Client: What is the target, and where does the antibody sit on it?

Consultant: It is the ferredoxin subunit of 3-phenylpropionate/cinnamic acid dioxygenase from Shigella flexneri. The site spans strands and loops, mixing acidic side chains with hydrophobic ones.

Client: Here is the target: MNRIYACPVADVPEGEALRIDTSPVIALFNVGGEFYAINDRCSHGNASMSEGYLEDDATVECPLHAASFCLKTGKALCLPATDPLTTYPVHVEGGDIFIDLPEAQP

And the starting antibody Fv: VH: EVQLVQSGAEVKKPGESLKISCKGSGYTYTNYYIGWVRQMPGKGLEWMGMINPNSGTTRYSPSFQGQVTISADKSITTAYLQWSSLKASDTAMYYCARQSRRRSEDDYGPWGQGTLVTVSS VL: DIVMTQTPLSSPVTLGQPASISCRSSQSLVNYRGNSYLSWLQQRPGQPPRLLIYKASKRASGVPDRFSGSGAGTDFTLKISRVEAEDVGVYYCMQDLIYQHTFGGGTKVEIK

Modelled complex:
């Protein structure tokens, strides 16, 4: 796991999401001052999860087929999704957000 | 007060370009989608597409993909609907509407007052 | 595409009498929380559409209580308990469960 710089805290206000163009691509969410990071690619279809419907209970709904996922665990909450999304540890330090990503493999 | 105010009516000839606008006020512009809806004379409502003004990401109805361009300028809280070459069949009323990005809110509204586009030779 | 089918196409109604409009979707409009994402819009002559009902049964702000929505899943109804002259116009159901919003064909309410 490598800790990478994502963005300033100010770039992701409460109730907002931001796409971080890393490998893998990350969707970063602010829910009630808590930050969550998941794989941006919906496990059910070709959608950006940063464009999903965000709820106050830290769930996100894919806009293509209404598949829902828990931001805390990545678990799929309903059909049509069955596979979870990968989650990533998020760290806030000095007004900046960092994310732990797996090391690149050849 | 949350408002969407659209640009005025347009009379155009086939083959001309056109860009109409929808200015939002009274809310945090980047927190909501802006959608565009067509209403042909005497007909119902057709969803054309939407934009996330914060990211610039657009989604189009399949019927309108490649036919129009949706864009936004968040610095002036304005969304646009644009044709590169108008056809007579583009004659219609065009509405913008604010769409929620959260399921906890009212889902759809307010609507703009509409922009009538007339395309005739 | 989620296809929305409205009936009737036209509903002539005597003032003070009820009106009922039906909407059926080609697939369930229910999200994981159990809400149906079906809205009803009103378009008075010469005006933009106006939200009346969202989440199948919730009245939008400023909408009189003579308007009510019911149903879930795929079958929905808008009722006007006592039609007034100002209720003349076209009513649309619309789904926003997914990003590609689709509308019913509309129901014209008019006074006979």
């Amino acid at each position: 796991m490598n800790r990478i710089y994502a963005c300033p805290v100010a770039d992701v206000p409460e109730g907002e999401a931001l796409r971080i163009d890393t490998s893998p691509v990350i969707a970063l969410f602010n829910v009630g001052g808590e930050f969550y990071a998941i794989n941006d690619r919906c496990s059910h279809g070709n959608a950006s999860m940063s464009e999903g419907y965000l709820e106050d209970d830290a769930t996100v709904e894919c806009p293509l087929h209404a598949a829902s996922f828990c931001l805390k665990t990545g678990k799929a909450l309903c059909l049509p999704a069955t596979d979870p999304l990968t989650t990533y540890p998020v760290h806030v330090e000095g007004g900046d957000i960092f994310i732990d990503l797996p090391e690149a493999q050849p | 007060e949350v408002q969407l105010v659209q640009s005025g009516a347009e009379v155009k000839k086939p083959g001309e370009s056109l860009k109409i606008s929808c200015k939002g006020s009274g809310y945090t512009y980047t927190n909501y989608y802006i959608g565009w809806v067509r209403q042909m004379p005497g007909k119902g409502l057709e969803w054309m597409g939407m934009i996330n003004p914060n990211s610039g990401t657009t989604r189009y109805s399949p019927s309108f993909q490649g036919q129009v361009t949706i864009s936004a300028d968040k610095s002036i809280t304005t969304a646009y609907l644009q044709w590169s070459s108008l056809k007579a069949s583009d004659t219609a009323m065009y509405y913008c509407a604010r769409q929620s990005r959260r399921r906890s809110e009212d889902d759809y509204g307010p609507w703009g007052q509409g922009t009538l586009v007339t395309v005739s030779s | 595409d989620i296809v929305m089918t409205q009936t009737p196409l036209s509903s002539p109604v005597t003032l003070g009498q009820p009106a009922s409009i039906s909407c059926r979707s080609s697939q369930s409009l229910v999200n994981y929380r159990g809400n149906s994402y079906l809205s009803w819009l009103q378009q008075r002559p010469g005006q933009p559409p106006r939200l009346l009902i969202y989440k199948a049964s919730k009245r939008a702000s400023g909408v009189p209580d003579r308007f009510s929505g019911s149903g879930a899943g795929t079958d929905f109804t808008l009722k006007i308990s006592r039609v007034e002259a100002e209720d003349v116009g076209v009513y649309y159901c619309m789904q926003d469960l997914i990003y590609q919003h689709t509308f019913g064909g509309g129901t014209k309410v008019e006074i006979k």

Consultant: All structures and outcomes here are computed, not measured, with binding changes reflecting how a model rates each predicted interface. HC and LC mark the antibody's heavy and light chains, each numbered sequentially; residues without a chain label are the target's.

Client: What does HC S55W do?

Consultant: Predicted binding is essentially unchanged, so the start remains the working design. HC Ser55 hydrogen-bonds to Glu51, whereas tryptophan lies against Ala17, Leu18 and Glu51. The added surface may simply offset the lost bond.

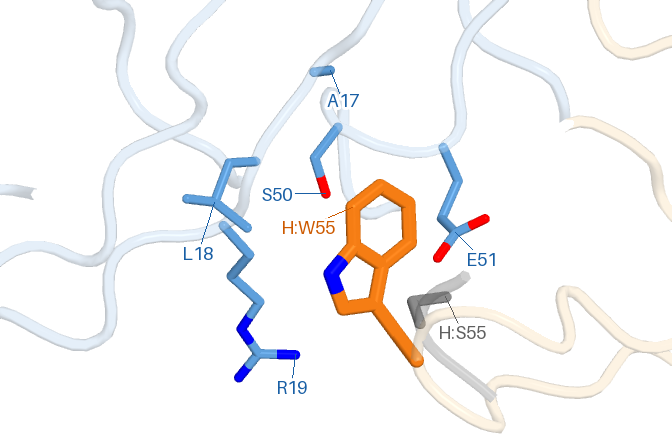
HC S55W, with the old side chain gray, the new one orange, and target residues including Ala17, Leu18 and Glu51 blue. Only one of the repeated predictions is pictured each time, with dashes for its possible hydrogen bonds; the text follows the consensus of the predictions, so the two can differ.

Client: And HC R101K + LC R33K + LC Y99E?

Consultant: Predicted binding is slightly improved, and this becomes the working design. HC Lys101 keeps the Glu16 salt bridge and adds a backbone hydrogen bond with Leu54. LC Lys33 gives up a bond to Thr59 but pairs with Glu55 as well as Asp57. LC Glu99 retains the backbone bond with Pro63 while losing Leu64. No single substitution can take the credit.

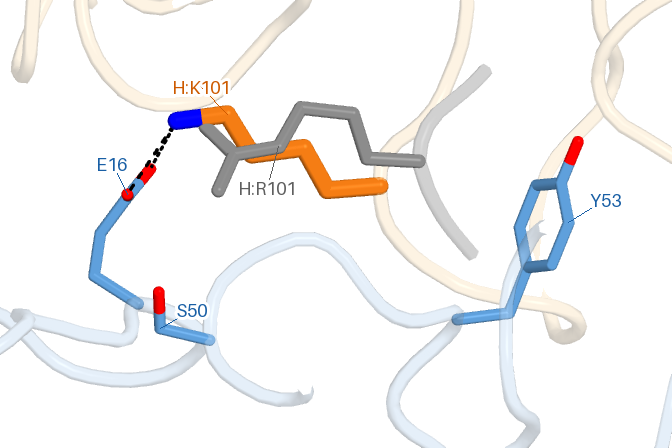
HC R101K beside Glu16, Ser50 and Tyr53.

Client: How about HC N31S + LC K33R + LC E99N?

Consultant: Computed binding goes down slightly, so the variant is dropped. HC Ser31 hydrogen-bonds to Glu16, where asparagine only rested, and LC Asn99 adds bonds to Tyr53 and the Glu51 backbone. However, LC Arg33 lacks the Glu55 salt bridge, and HC Lys101 releases Leu54. Those losses may outweigh the gains.

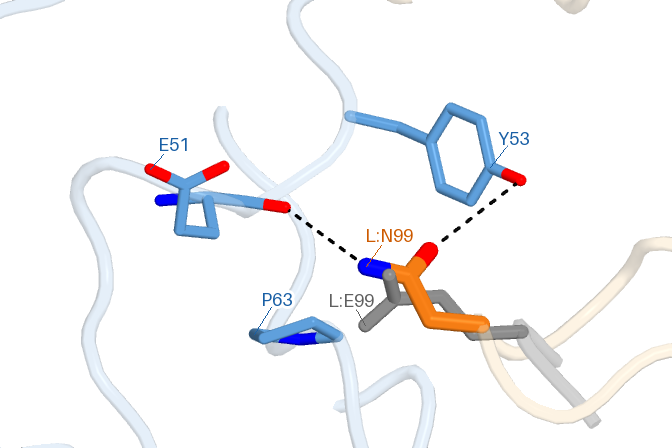
LC E99N with Glu51, Tyr53 and Pro63.

Client: What happens with HC K101H + HC R102A + LC E99L?

Consultant: Predicted affinity falls, and the working design stays. HC His101 still touches Glu16 but forms no salt bridge. Alanine removes the contacts HC Arg102 makes here with Glu14 and Gly15. LC Leu99 spreads onto Glu51 and Tyr53. Removing positive charge from an acidic surface is a plausible cause, though the substitutions are not separated.

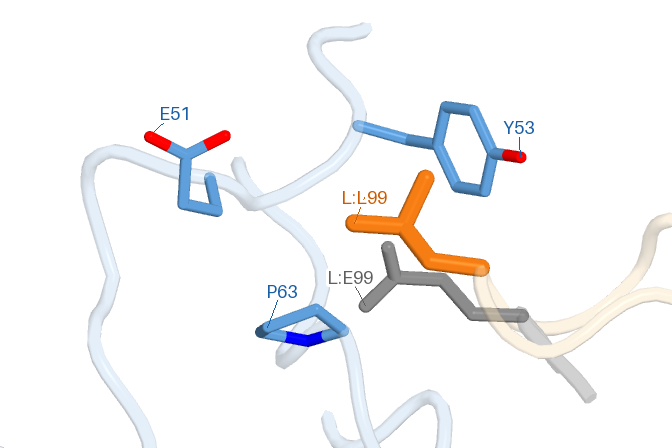
LC E99L near Glu51, Tyr53 and Pro63.

Client: And LC E99D alone?

Consultant: Predicted binding is about the same, so glutamate stays. The shorter acid preserves the Pro63 backbone bond and hydrogen-bonds to Tyr53, while HC Arg103 loses its backbone bond with Leu54. Either acid seems acceptable here.

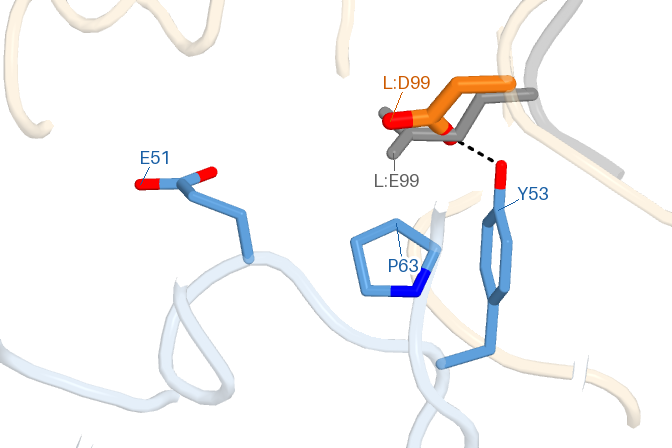
LC E99D alongside Glu51, Tyr53 and Pro63.

Client: What of HC S104R + LC Y32F + LC K33Y?

Consultant: Computed binding holds level, and none is carried forward. HC Ser104 only grazes Asp56, while arginine there pairs with Glu55. LC Tyr33 trades lysine's salt bridges for hydrogen bonds to Asp57 and Thr59, so the charge changes may cancel. LC Phe32 covers Ser68, Leu77 and Cys78 as tyrosine does, suggesting the ring supplies that fit.

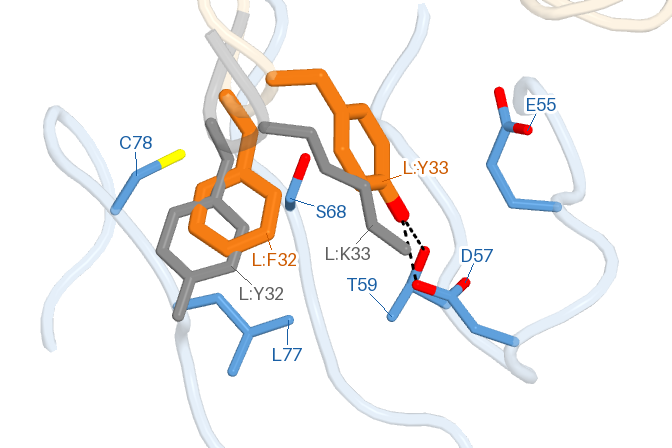
LC Y32F + LC K33Y with Glu55, Asp57, Thr59, Ser68, Leu77 and Cys78.

Client: How does HC R59Y fare?

Consultant: It is predicted to destabilize the complex and is not kept. Arginine sits at the edge of Pro63; tyrosine leans on Glu51 instead. LC Ile98 also loses contact with Leu64 and His65. That disturbance, or the missing positive charge near Glu51, could be responsible.

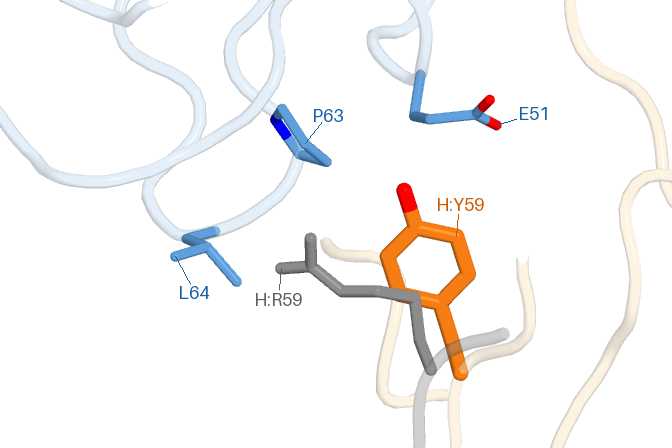
HC R59Y beside Glu51, Pro63 and Leu64.

Client: And LC D96T?

Consultant: Predicted affinity rises, making this the working design. Both side chains have only marginal contact with Tyr53, and some contacts elsewhere disappear, so contacts do not explain the gain. Removing a negative charge may ease repulsion from the acidic target.

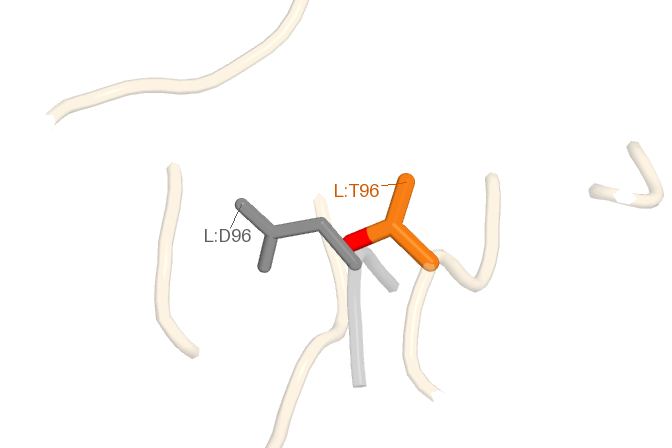
LC D96T, with no target residue close enough to draw.

Client: What does HC R102Y do?

Consultant: Predicted binding is much weaker, so arginine stays. In the working design it forms a salt bridge with Asp56, which neutral tyrosine cannot replace. That loss is a likely cause, but the variant's placement is too uncertain to describe new contacts.

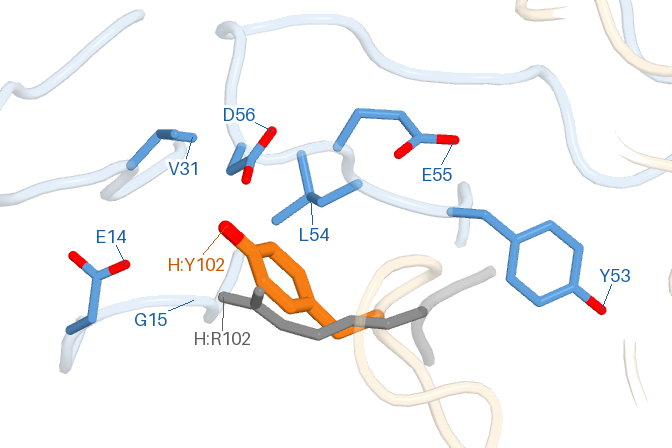
HC R102Y among target residues including Glu14, Gly15, Glu55 and Asp56.

Client: How about HC N52D + HC K101A + LC E99F?

Consultant: Computed binding goes down sharply, and the variant is set aside. HC Asn52 hydrogen-bonds to Glu51; aspartate instead puts a negative charge beside that acid. HC Ala101 gains a backbone bond with Leu54, where lysine now makes only glancing contact, and LC Phe99 rests on Pro63 and Leu64. Repulsion at Glu51 is a reasonable suspect, but it is not isolated.

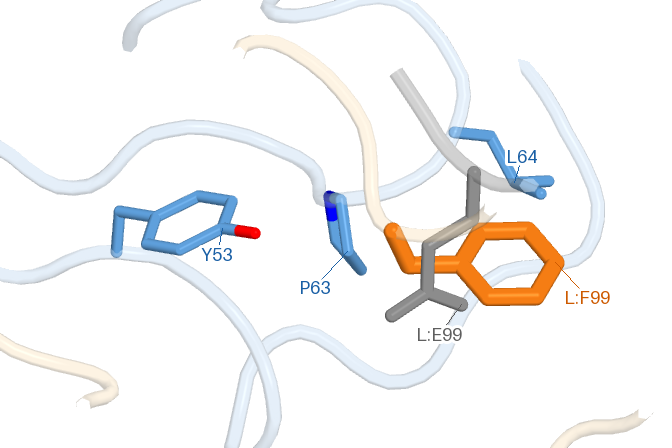
LC E99F with Tyr53, Pro63 and Leu64.

Client: And LC E99M?

Consultant: Predicted binding is reduced, so glutamate remains. Methionine keeps the Pro63 backbone bond and settles against Gly52, Tyr53 and Pro63, but LC Tyr32 loses its hydrogen bond to Thr59. The extra contact may come at the cost of a shifted fit.

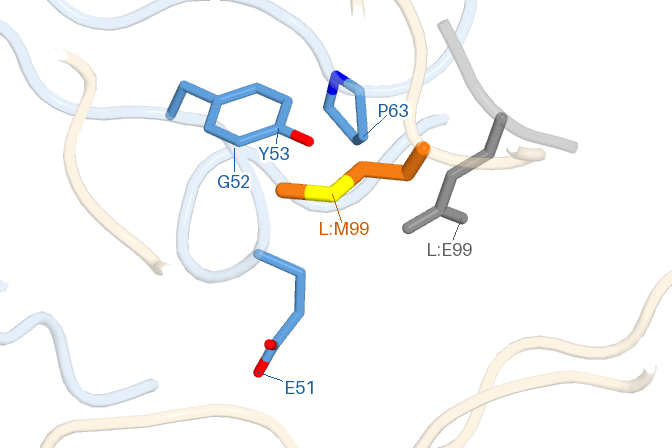
LC E99M near Glu51, Gly52, Tyr53 and Pro63, with the old binder laid onto the new pose.

Client: What about LC K58N?

Consultant: Predicted affinity is effectively unchanged, and the working design stands. Neither side chain at this CDR-L2 position makes lasting contact with the target, consistent with that result.

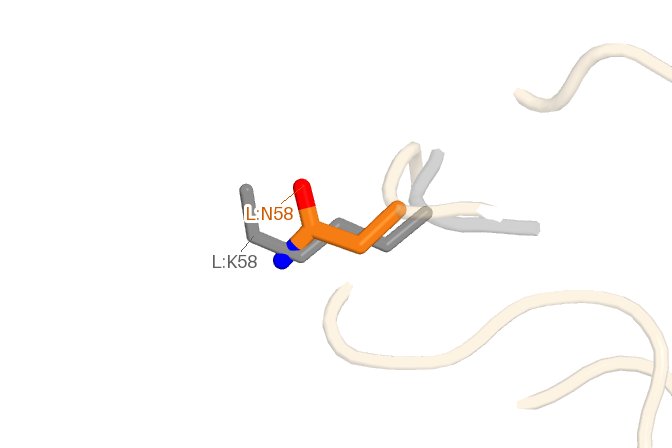
LC K58N, with no target residue near enough to show.

Client: What does HC R59Y do now that LC Thr96 is present?

Consultant: Predicted affinity falls steeply, and arginine is retained. Tyrosine again presses on Glu51, replacing arginine's light contact with Glu51 and Pro63. This time HC Tyr33 loses a hydrogen bond to Glu51, and LC Tyr32 its bond to Thr59. Both backgrounds suggest that a flexible, positive side chain fits better than this ring.

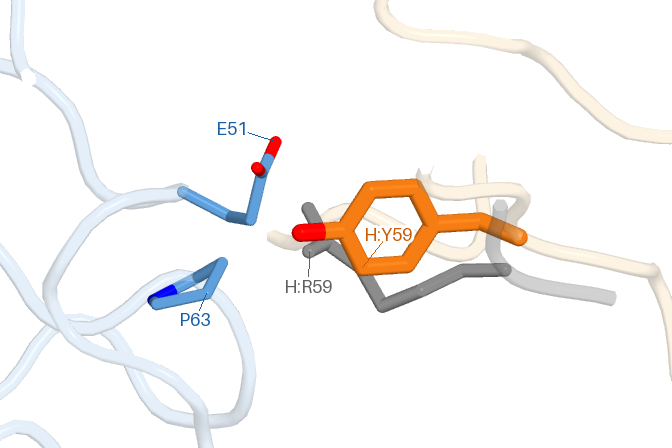
HC R59Y next to Glu51 and Pro63.

Client: And HC Y29S?

Consultant: It is predicted to stabilize the complex and joins the working design. Neither tyrosine nor serine at this CDR-H1 position engages the target consistently, so contacts offer no explanation. An effect on loop shape is possible.

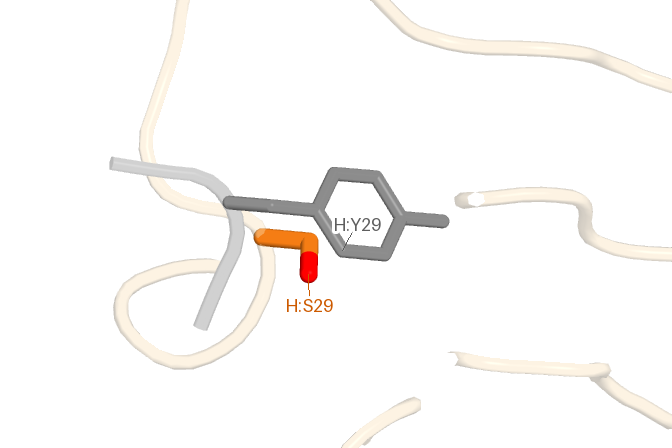
HC Y29S, with no target residue within drawing range.

Client: How does HC K101L fare?

Consultant: Predicted binding is weaker, so lysine stays. Lysine only skims Glu16, Gly52, Tyr53 and Leu54, whereas leucine nestles against Glu51 and Tyr53 and makes a backbone bond with Leu54. Despite new bonds from CDR-H1 to Glu16, HC Arg59 loses Pro63, HC Arg103 its backbone bond to Glu55, and LC Tyr32 its bond to Thr59. Positive charge may matter more here than close packing.

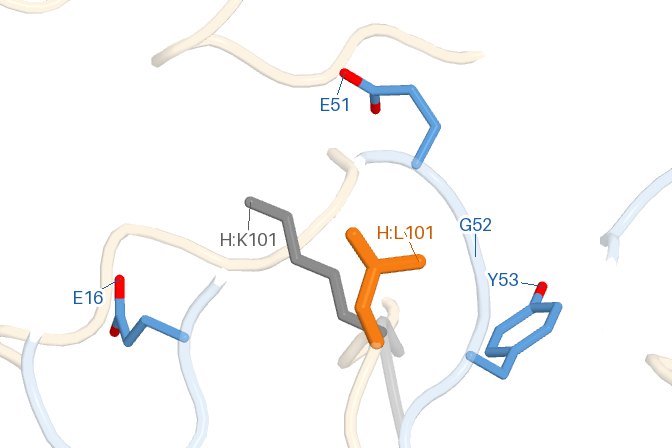
HC K101L with Glu16, Glu51, Gly52 and Tyr53.

Client: Which design is best overall?

Consultant: The one carrying HC Y29S + HC R101K + LC R33K + LC D96T + LC Y99E. Its predicted binding is much stronger than the start's, with moderate confidence in the modelled interface. Its sequence is: VH: EVQLVQSGAEVKKPGESLKISCKGSGYTSTNYYIGWVRQMPGKGLEWMGMINPNSGTTRYSPSFQGQVTISADKSITTAYLQWSSLKASDTAMYYCARQSKRRSEDDYGPWGQGTLVTVSS VL: DIVMTQTPLSSPVTLGQPASISCRSSQSLVNYKGNSYLSWLQQRPGQPPRLLIYKASKRASGVPDRFSGSGAGTDFTLKISRVEAEDVGVYYCMQTLIEQHTFGGGTKVEIK

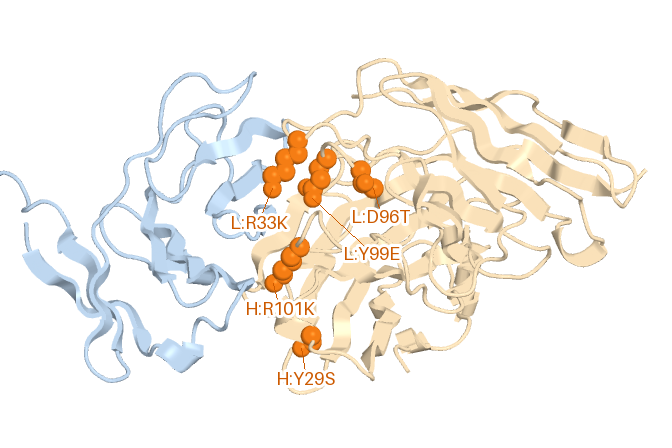
The whole final complex, target pale blue and binder pale orange, with side chains that differ from the start as orange spheres.

Client: So what does this target want from a binder?

Consultant: The predictions favor positive charges and hydrogen-bond donors facing its acids. HC Arg102 pairs with Asp56, HC Arg103 with Glu61 and LC Lys33 with Asp57. HC Arg59 and HC Lys101 are favored even without steady salt bridges. Neutral polar groups from HC Tyr33, HC Asn52, HC Ser55 and HC Thr57 surround Glu51, while LC Asn31 bonds to Glu61.

The less polar surface takes an aromatic ring at LC position 32, against Leu77 and Cys78, with LC Leu97 on Ala66 and LC Ile98 on Leu64 and His65. LC position 99 holds Pro63 through its backbone and accepts either acid. Threonine at LC position 96 and serine at HC position 29 are favored despite little or no contact.

The predictions argue against tyrosine at HC positions 59 and 102, leucine at HC position 101, methionine at LC position 99 and, less certainly, an acid at HC position 52. On this target, they generally favor preserving the charged and polar network over adding hydrophobic contact.